Reading a minibinder interface on an ASCH domain protein

The target is an ASCH domain protein from Planctomycetaceae. Its sequence, which may cover just one domain of the protein, is: MSVPPTDKPHPDPDQITVGIRQPWVELILQGIKTIEVRTVNTRKRGRIYLYASKKLAETPPALAAAKRHDLDVTPLPRGVVVGSVELHNTRPIRKRDATAACVPGAMLDGQYAWELRDPVRFAEPLEVLFLPYGVWFYPWRRRG

The site is a largely helical patch of nonpolar side chains bordered by charged ones. The starting binder, 73 residues long, is: MKLKYSELTKKDIKEIEAEGEKVYKERGLKSNSTAKFIITLSDGTVLKAEVIFLVFRGIVLVFILYLILLKKN

This is the structural model for those sequences.
């Protein structure tokens, strides 16, 4: 893993972070999932950190996505910040986004596509000080 | 021989999903249950499939979990 020292991922109190359950975050890091599906839109843009939630996604679409992409979910990191990704656009989601979202088109209507690019897997996952309290959170900044 | 999802065409996937929905109805299955069945694709390929079901907005969705190639044609 070749990350320049001055660009090394680190616990930054100002770093906006989103919590996502495995296997979804792994699919993002592998570049397979380029659309995150959310019920809410956002105006946030730029590099965001990816917190792998402590709880796995064990719904039928998550199980199928793991099998489709030959993922062993057991060893995947959880409860830590595992990487970053560029959030470069958001829009209403379309059924045609199913492949990029890794979710069947029939389940997408009425939601938003958060378009992602340039995923970076951290060589060392980062432990957090604070757990998610909403869609967005700051893992290294005390709330309030 | 375990078959990867990526080795299927969109047509193959639709055929497997359609058979899964038929199995769901014929066997009186419930949402979040699994089923195994054998299917012969239109090209003659025979597969053993395992699927999981989810009823979403009144529609039976079929998710492929596992495929074994039994006969390639």
């Amino acid at each position: 893993m070749s990350v320049p020292p001055t660009d090394k991922p680190h616990p930054d109190p100002d770093q906006i972070t989103v919590g996502i359950r495995q296997p979804w975050v792994e699919l993002i890091l592998q570049g397979i999932k380029t659309i995150e599906v959310r019920t809410v839109n956002t105006r946030k843009r730029g590099r965001i950190y990816l917190y792998a939630s402590k709880k796995l996604a064990e719904t039928p679409p998550a199980l199928a996505a793991a099998k489709r992409h030959d993922l062993d979910v057991t060893p995947l990191p959880r409860g830590v910040v595992v990487g970053s990704v560029e959030l470069h656009n958001t829009r209403p989601i379309r059924k045609r986004d199913a492949t990029a979202a890794c979710v069947p088109g029939a389940m997408l209507d009425g939601q938003y596509a958060w378009e992602l690019r340039d995923p970076v897997r951290f060589a060392e996952p980062l432990e957090v000080l604070f757990l998610p309290y909403g869609v967005w959170f700051y893992p290294w900044r005390r709330r309030g | 021989m375990k078959l990867k999802y990526s080795e299927l065409t969109k047509k193959d996937i639709k055929e497997i999903e359609a058979e899964g929905e038929k199995v769901y109805k014929e066997r009186g299955l419930k949402s979040n249950s699994t089923a195994k069945f054998i299917i012969t694709l239109s090209d003659g390929t025979v597969l053993k499939a395992e699927v999981i079901f989810l009823v979403f907005r009144g529609i039976v969705l079929v998710f492929i979990l596992y495929l074994i190639l039994l006969k390639k044609n």

In this design, the binder's second strand lays I52, L54 and F56 across target P60 and M107. On its third strand, L61 meets target M107, F63 meets target P60, P61, A64 and P104, and L65 meets target L63. From the binder's loops, Y5 rests against target R68, and R57 forms a salt bridge with target D109.

All structures and changes in binding here come from computation, not measurement. Each candidate makes one or more substitutions in the incumbent, the best binder so far.

1. Are N to W at position 32 and I to D at position 64 together likely to make the binder stickier? No, it is predicted to be less sticky. Binder N32 only grazes target P60, whereas W32 lies against E58, T59 and P60. Binder D64 trades a faint touch on target A64 for a salt bridge with R68, and binder R57 gains a hydrogen bond to the backbone of target D109. These gains do not explain the loss, though aspartate may suit a strand poorly.

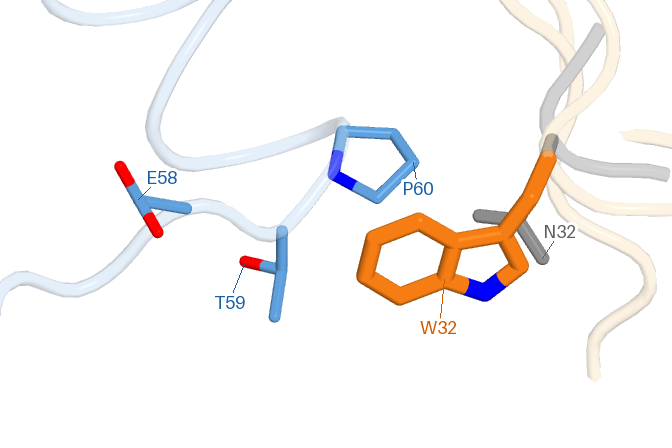
N to W at position 32, with the old side chain gray, the new one orange, and target E58, T59 and P60 blue. Dashes in these pictures mark polar contacts in a single prediction; a bond that most other predictions lack is treated as absent in the text.

2. Should L to Y at position 65 be considered a gain-of-binding substitution? No, it is predicted to lose binding. Binder L65 sits against target L63, but with tyrosine the complex cannot be modelled reliably. The larger, polar-tipped ring may fit this nonpolar spot less well.

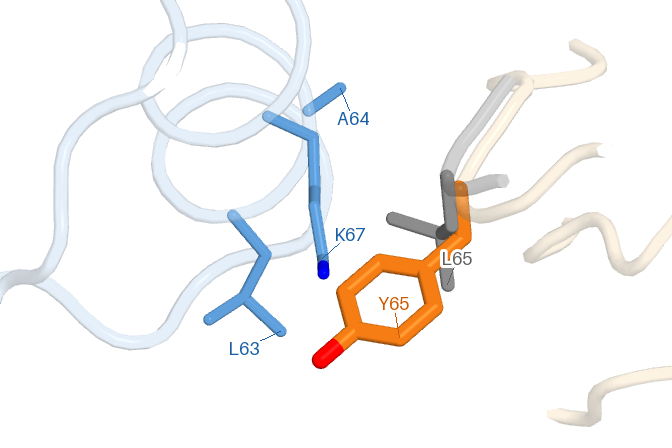
L to Y at position 65, with target L63, A64 and K67.

3. Is binding tighter or looser after Y to D at position 5, L to Y at position 54 and F to M at position 56? Much looser, by prediction. The original side chains cover target R68, P60 and M107, and the candidate has no dependable placement. Disturbed packing is a plausible cause, but no single substitution can be blamed.

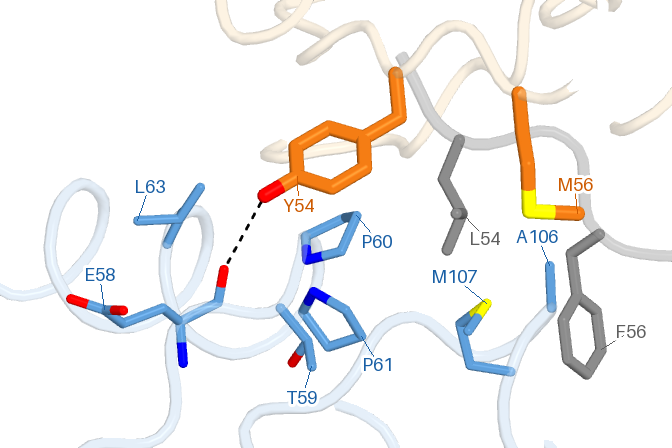
L to Y at position 54 and F to M at position 56, with target residues including P60, P61 and M107.

4. Does the candidate with E to D at position 7 retain, exceed or fall short of the incumbent's binding? It is predicted to exceed it, and replaces the starting design as incumbent. This loop residue keeps its negative charge on a shorter side chain. Neither version holds a lasting contact with the target, so contacts leave the gain unexplained.

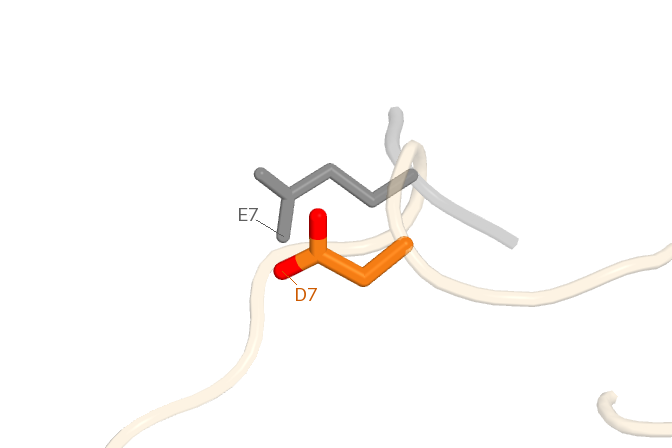
E to D at position 7, with no target residue near enough to draw.

5. Is S to D at position 6 likely to make the binder stickier? Yes, it is expected to be stickier, and D6 is carried forward. Serine in this loop has no stable partner on the target, while aspartate forms a salt bridge with target R68. Pairing opposite charges beside the nonpolar patch probably accounts for the improvement.

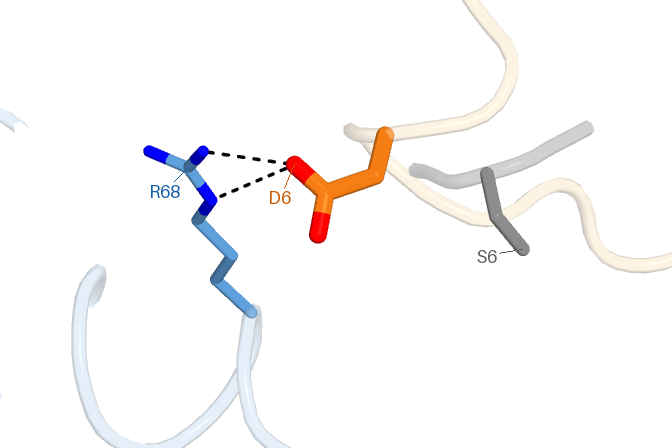
S to D at position 6, with target R68.

6. Does Y to R at position 5 count as a gain of binding? No, it brings a large computed loss. Binder Y5 rests on target R68, whereas R5, in a different binding arrangement, lies against target P13 and R141 and pairs with D14, with R141's like charge close by. Replacing an aromatic ring with a positive charge next to target R68 plausibly disfavors the original arrangement.

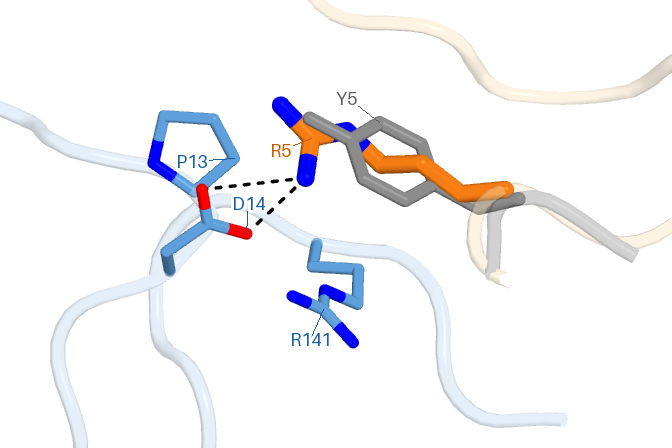
Y to R at position 5, binders superimposed, with target P13, D14 and R141.

7. Tighter or looser binding after L to H at position 65? Far looser, as modelled. In the incumbent, L65 touches both target L63 and A64, while the histidine candidate cannot be placed with confidence. A polar ring is probably a poor substitute for leucine against these hydrocarbon side chains.

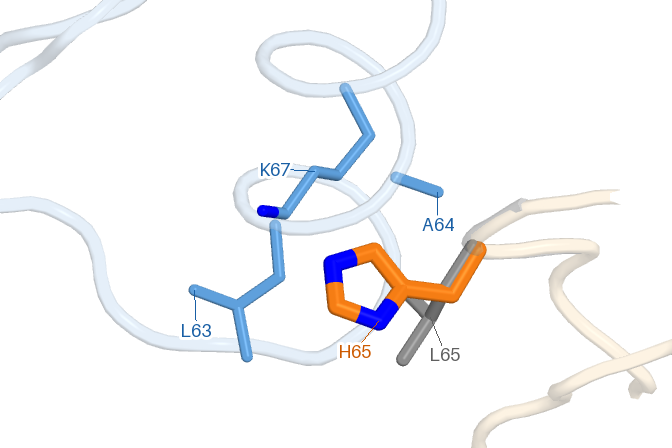
L to H at position 65, overlaid on the incumbent, with target L63, A64 and K67.

8. Does N to S at position 32 match, beat or trail the incumbent? Its predicted binding trails by a wide margin. Binder N32, on the first strand, only brushes target P60, yet serine leaves the binding arrangement uncertain. So faint a contact does not explain the loss; asparagine may matter to the binder's own structure.

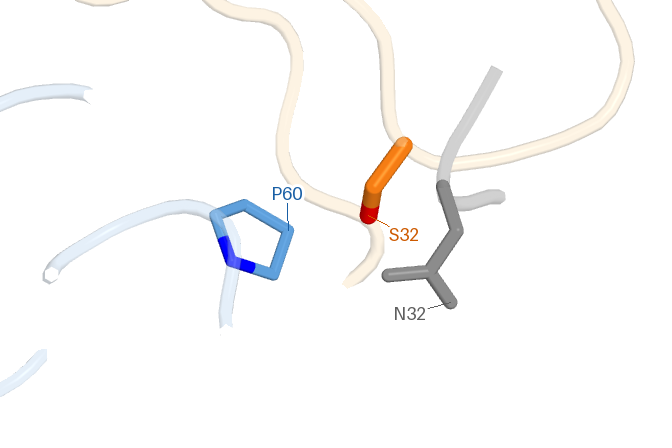
N to S at position 32, with target P60.

9. Is I to F at position 52 likely to give a stickier binder? No, the prediction is for a far less sticky one. Binder I52 presses on target P60, and no reliable complex emerges with phenylalanine. Both residues are hydrophobic, which suggests that shape matters here and that the ring is too bulky.

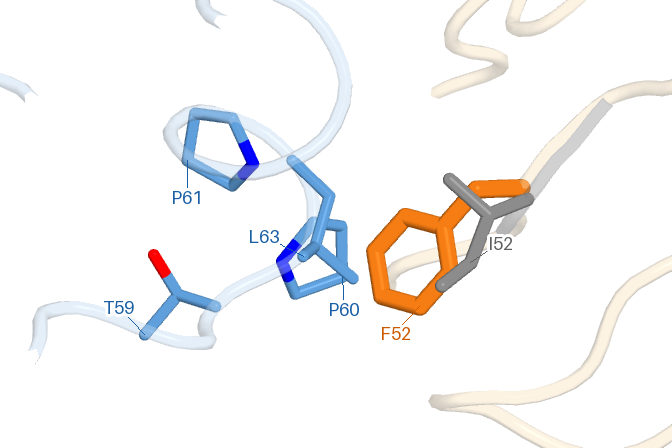
I to F at position 52, overlaid on the incumbent, with target T59, P60, P61 and L63.

10. Is L to V at position 65 a gain-of-binding substitution? No, predicted binding drops sharply. Leucine reaches target L63 and A64, whereas the valine candidate has no trustworthy placement. Valine is nonpolar but shorter, so, taken with tyrosine and histidine, it suggests that this position needs leucine's reach and shape as well as its greasiness.

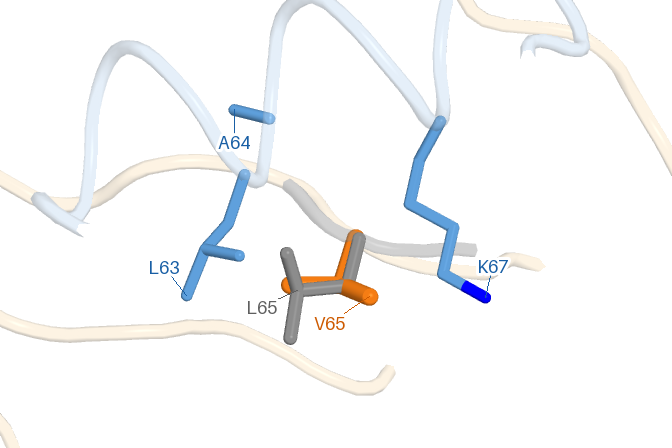
L to V at position 65, overlaid on the incumbent, with target L63, A64 and K67.

11. Does binding tighten or loosen with N to A at position 32, I to L at position 52 and L to D at position 65? It is computed to loosen greatly, and the binder sits differently. Binder A32 loses the light touch on target P60, and binder L52 leaves P60 to skim target L129 and F130. Binder D65 abandons target L63 and A64 to lie against R142 in a salt bridge. A charge probably suits the original nonpolar spot badly, but the effects cannot be separated.

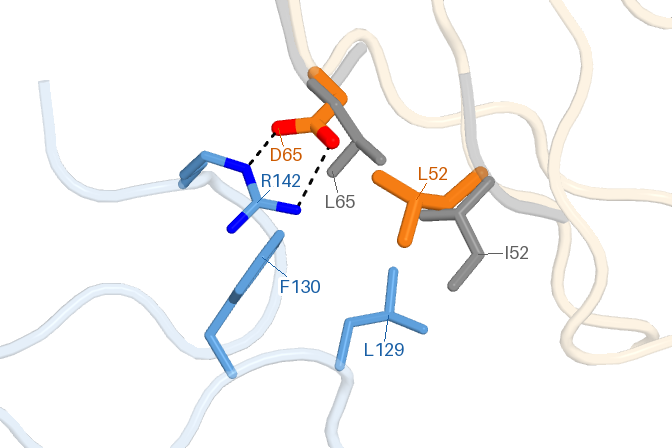
L to D at position 65 and I to L at position 52, binders superimposed, with target L129, F130 and R142.

12. Does F to S at position 53 retain, exceed or fall short of the incumbent's binding? It falls short in the prediction. Binder F53 makes only glancing contact with target P60, and serine makes none that persists. Little interface is lost, so the ring may instead support the binder's fold around the second strand.

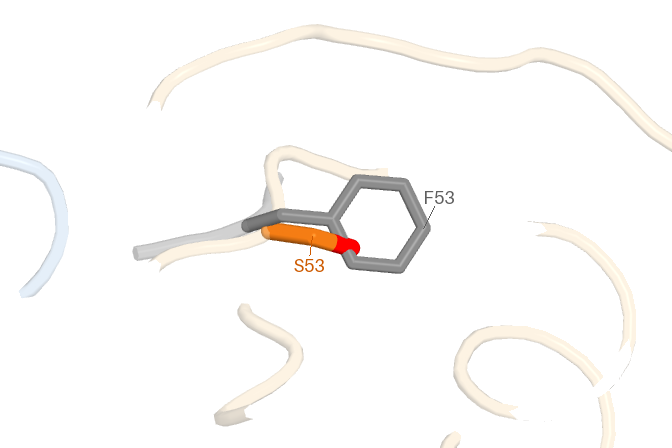
F to S at position 53, with no target residue near enough to draw.

13. Are M to Q at position 1, R to K at position 27 and F to Y at position 53 likely to make the binder stickier? Yes, it is modelled as stickier, and all three join the incumbent. Binder positions 1, in a loop, and 27, in the first helix, have no regular target contact before or after. Binder Y53 keeps an aromatic ring and grazes target P60 as phenylalanine does. The contacts neither explain the gain nor single out its source.

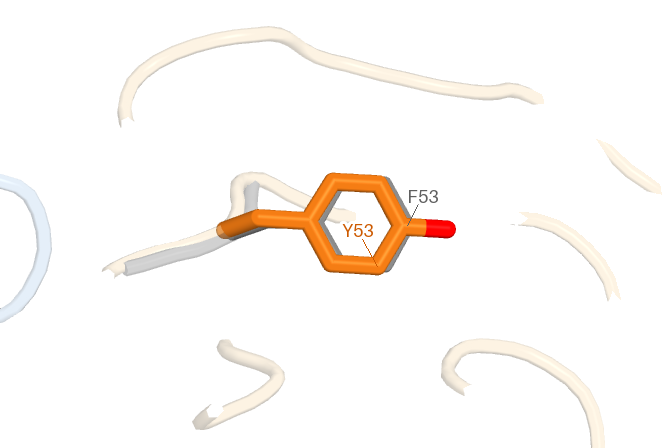
F to Y at position 53, with no target residue near enough to draw.

14. Should D to F at position 6 with L to Q at position 61 be considered a gain of binding? No, a large loss is predicted, with no dependable model of the complex. The candidate removes both the charge that pairs with target R68 and the leucine that lies on target M107. Either change, or both, could be responsible.

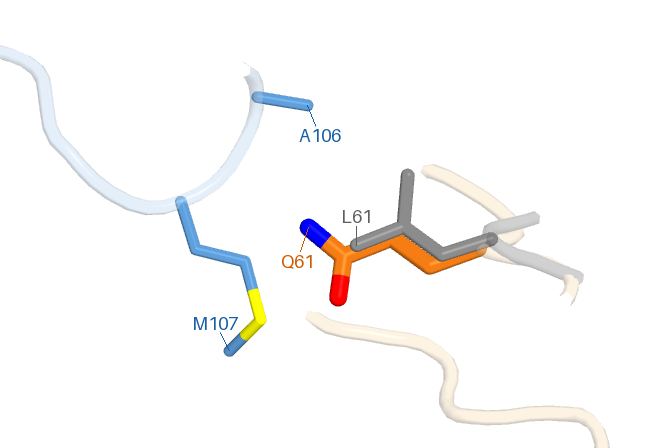
L to Q at position 61, overlaid on the incumbent, with target A106 and M107.

15. Tighter or looser after L to M at position 54 and Y to D at position 66? Tighter, by prediction, and this candidate becomes the incumbent. Binder M54 keeps leucine's contacts with target P60 and M107 and also reaches P61, while binder position 66 has no consistent target contact either way. Flexible methionine may follow the proline surface more closely, though its effect is not isolated from the aspartate's.

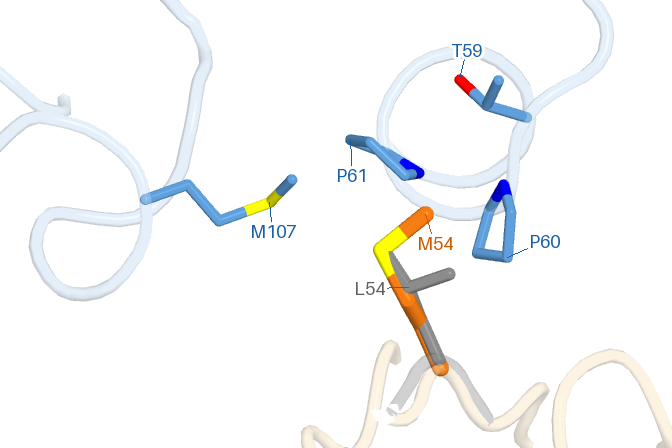
L to M at position 54, with target T59, P60, P61 and M107.

16. Does I to W at position 64 equal, surpass or fall below the incumbent? Its computed binding falls far below. Both side chains merely skim target A64, but elsewhere binder D6 loses its salt bridge with target R68, binder L61 loses contact with target A106, and binder K2 comes near the like charge of target K67. The bulky ring may act indirectly, shifting how the binder sits.

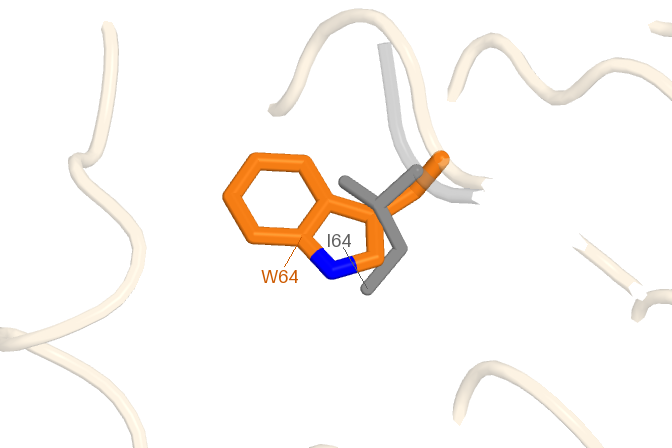
I to W at position 64, with no target residue near enough to draw.

17. Is F to T at position 56 likely to make the binder stickier? No, it is predicted to be much less sticky, so the incumbent stands. Binder F56 covers target M107, whereas threonine keeps no firm contact, and binder L61 also parts from target A106. The small polar side chain probably cannot replace the ring's broad contact with methionine.

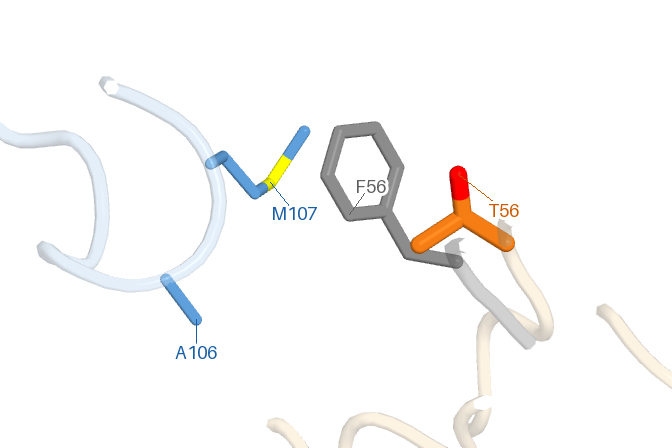
F to T at position 56, with target A106 and M107.

The best design overall is candidate 15, which is predicted to bind far better than the start and has a confidently modelled interface. It carries the new residues Q1, D6, D7, K27, Y53, M54 and D66, and reads: QKLKYDDLTKKDIKEIEAEGEKVYKEKGLKSNSTAKFIITLSDGTVLKAEVIYMVFRGIVLVFILDLILLKKN

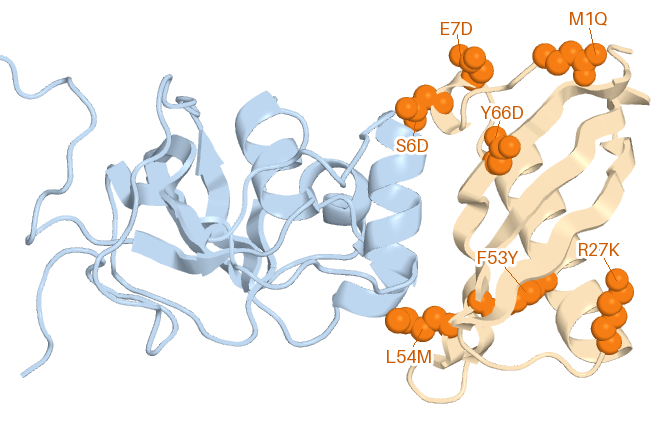
The whole final complex, with the target pale blue, the binder pale orange, and side chains that differ from the start as orange spheres.

The predictions favor a binder that presents closely fitted nonpolar side chains on two strands. Binder I52 and M54 cover target P60, and binder M54, F56 and L61 gather around target M107. Binder F63, never varied here, spans target P60, P61, A64, P104 and M107, while binder L65 lies against target L63, A64 and K67. At the charged edge, the favored design offers target R68 an aromatic Y5 and an acidic D6, and pairs binder K4 with target D70.

The predictions also favor keeping binder N32, I64 and an aromatic ring at position 53, although these hardly touch the target. They argue against extra bulk at positions 52 and 64, a small polar residue at 56, a positive charge at 5, and a shorter, ring-bearing or polar replacement for leucine at 65.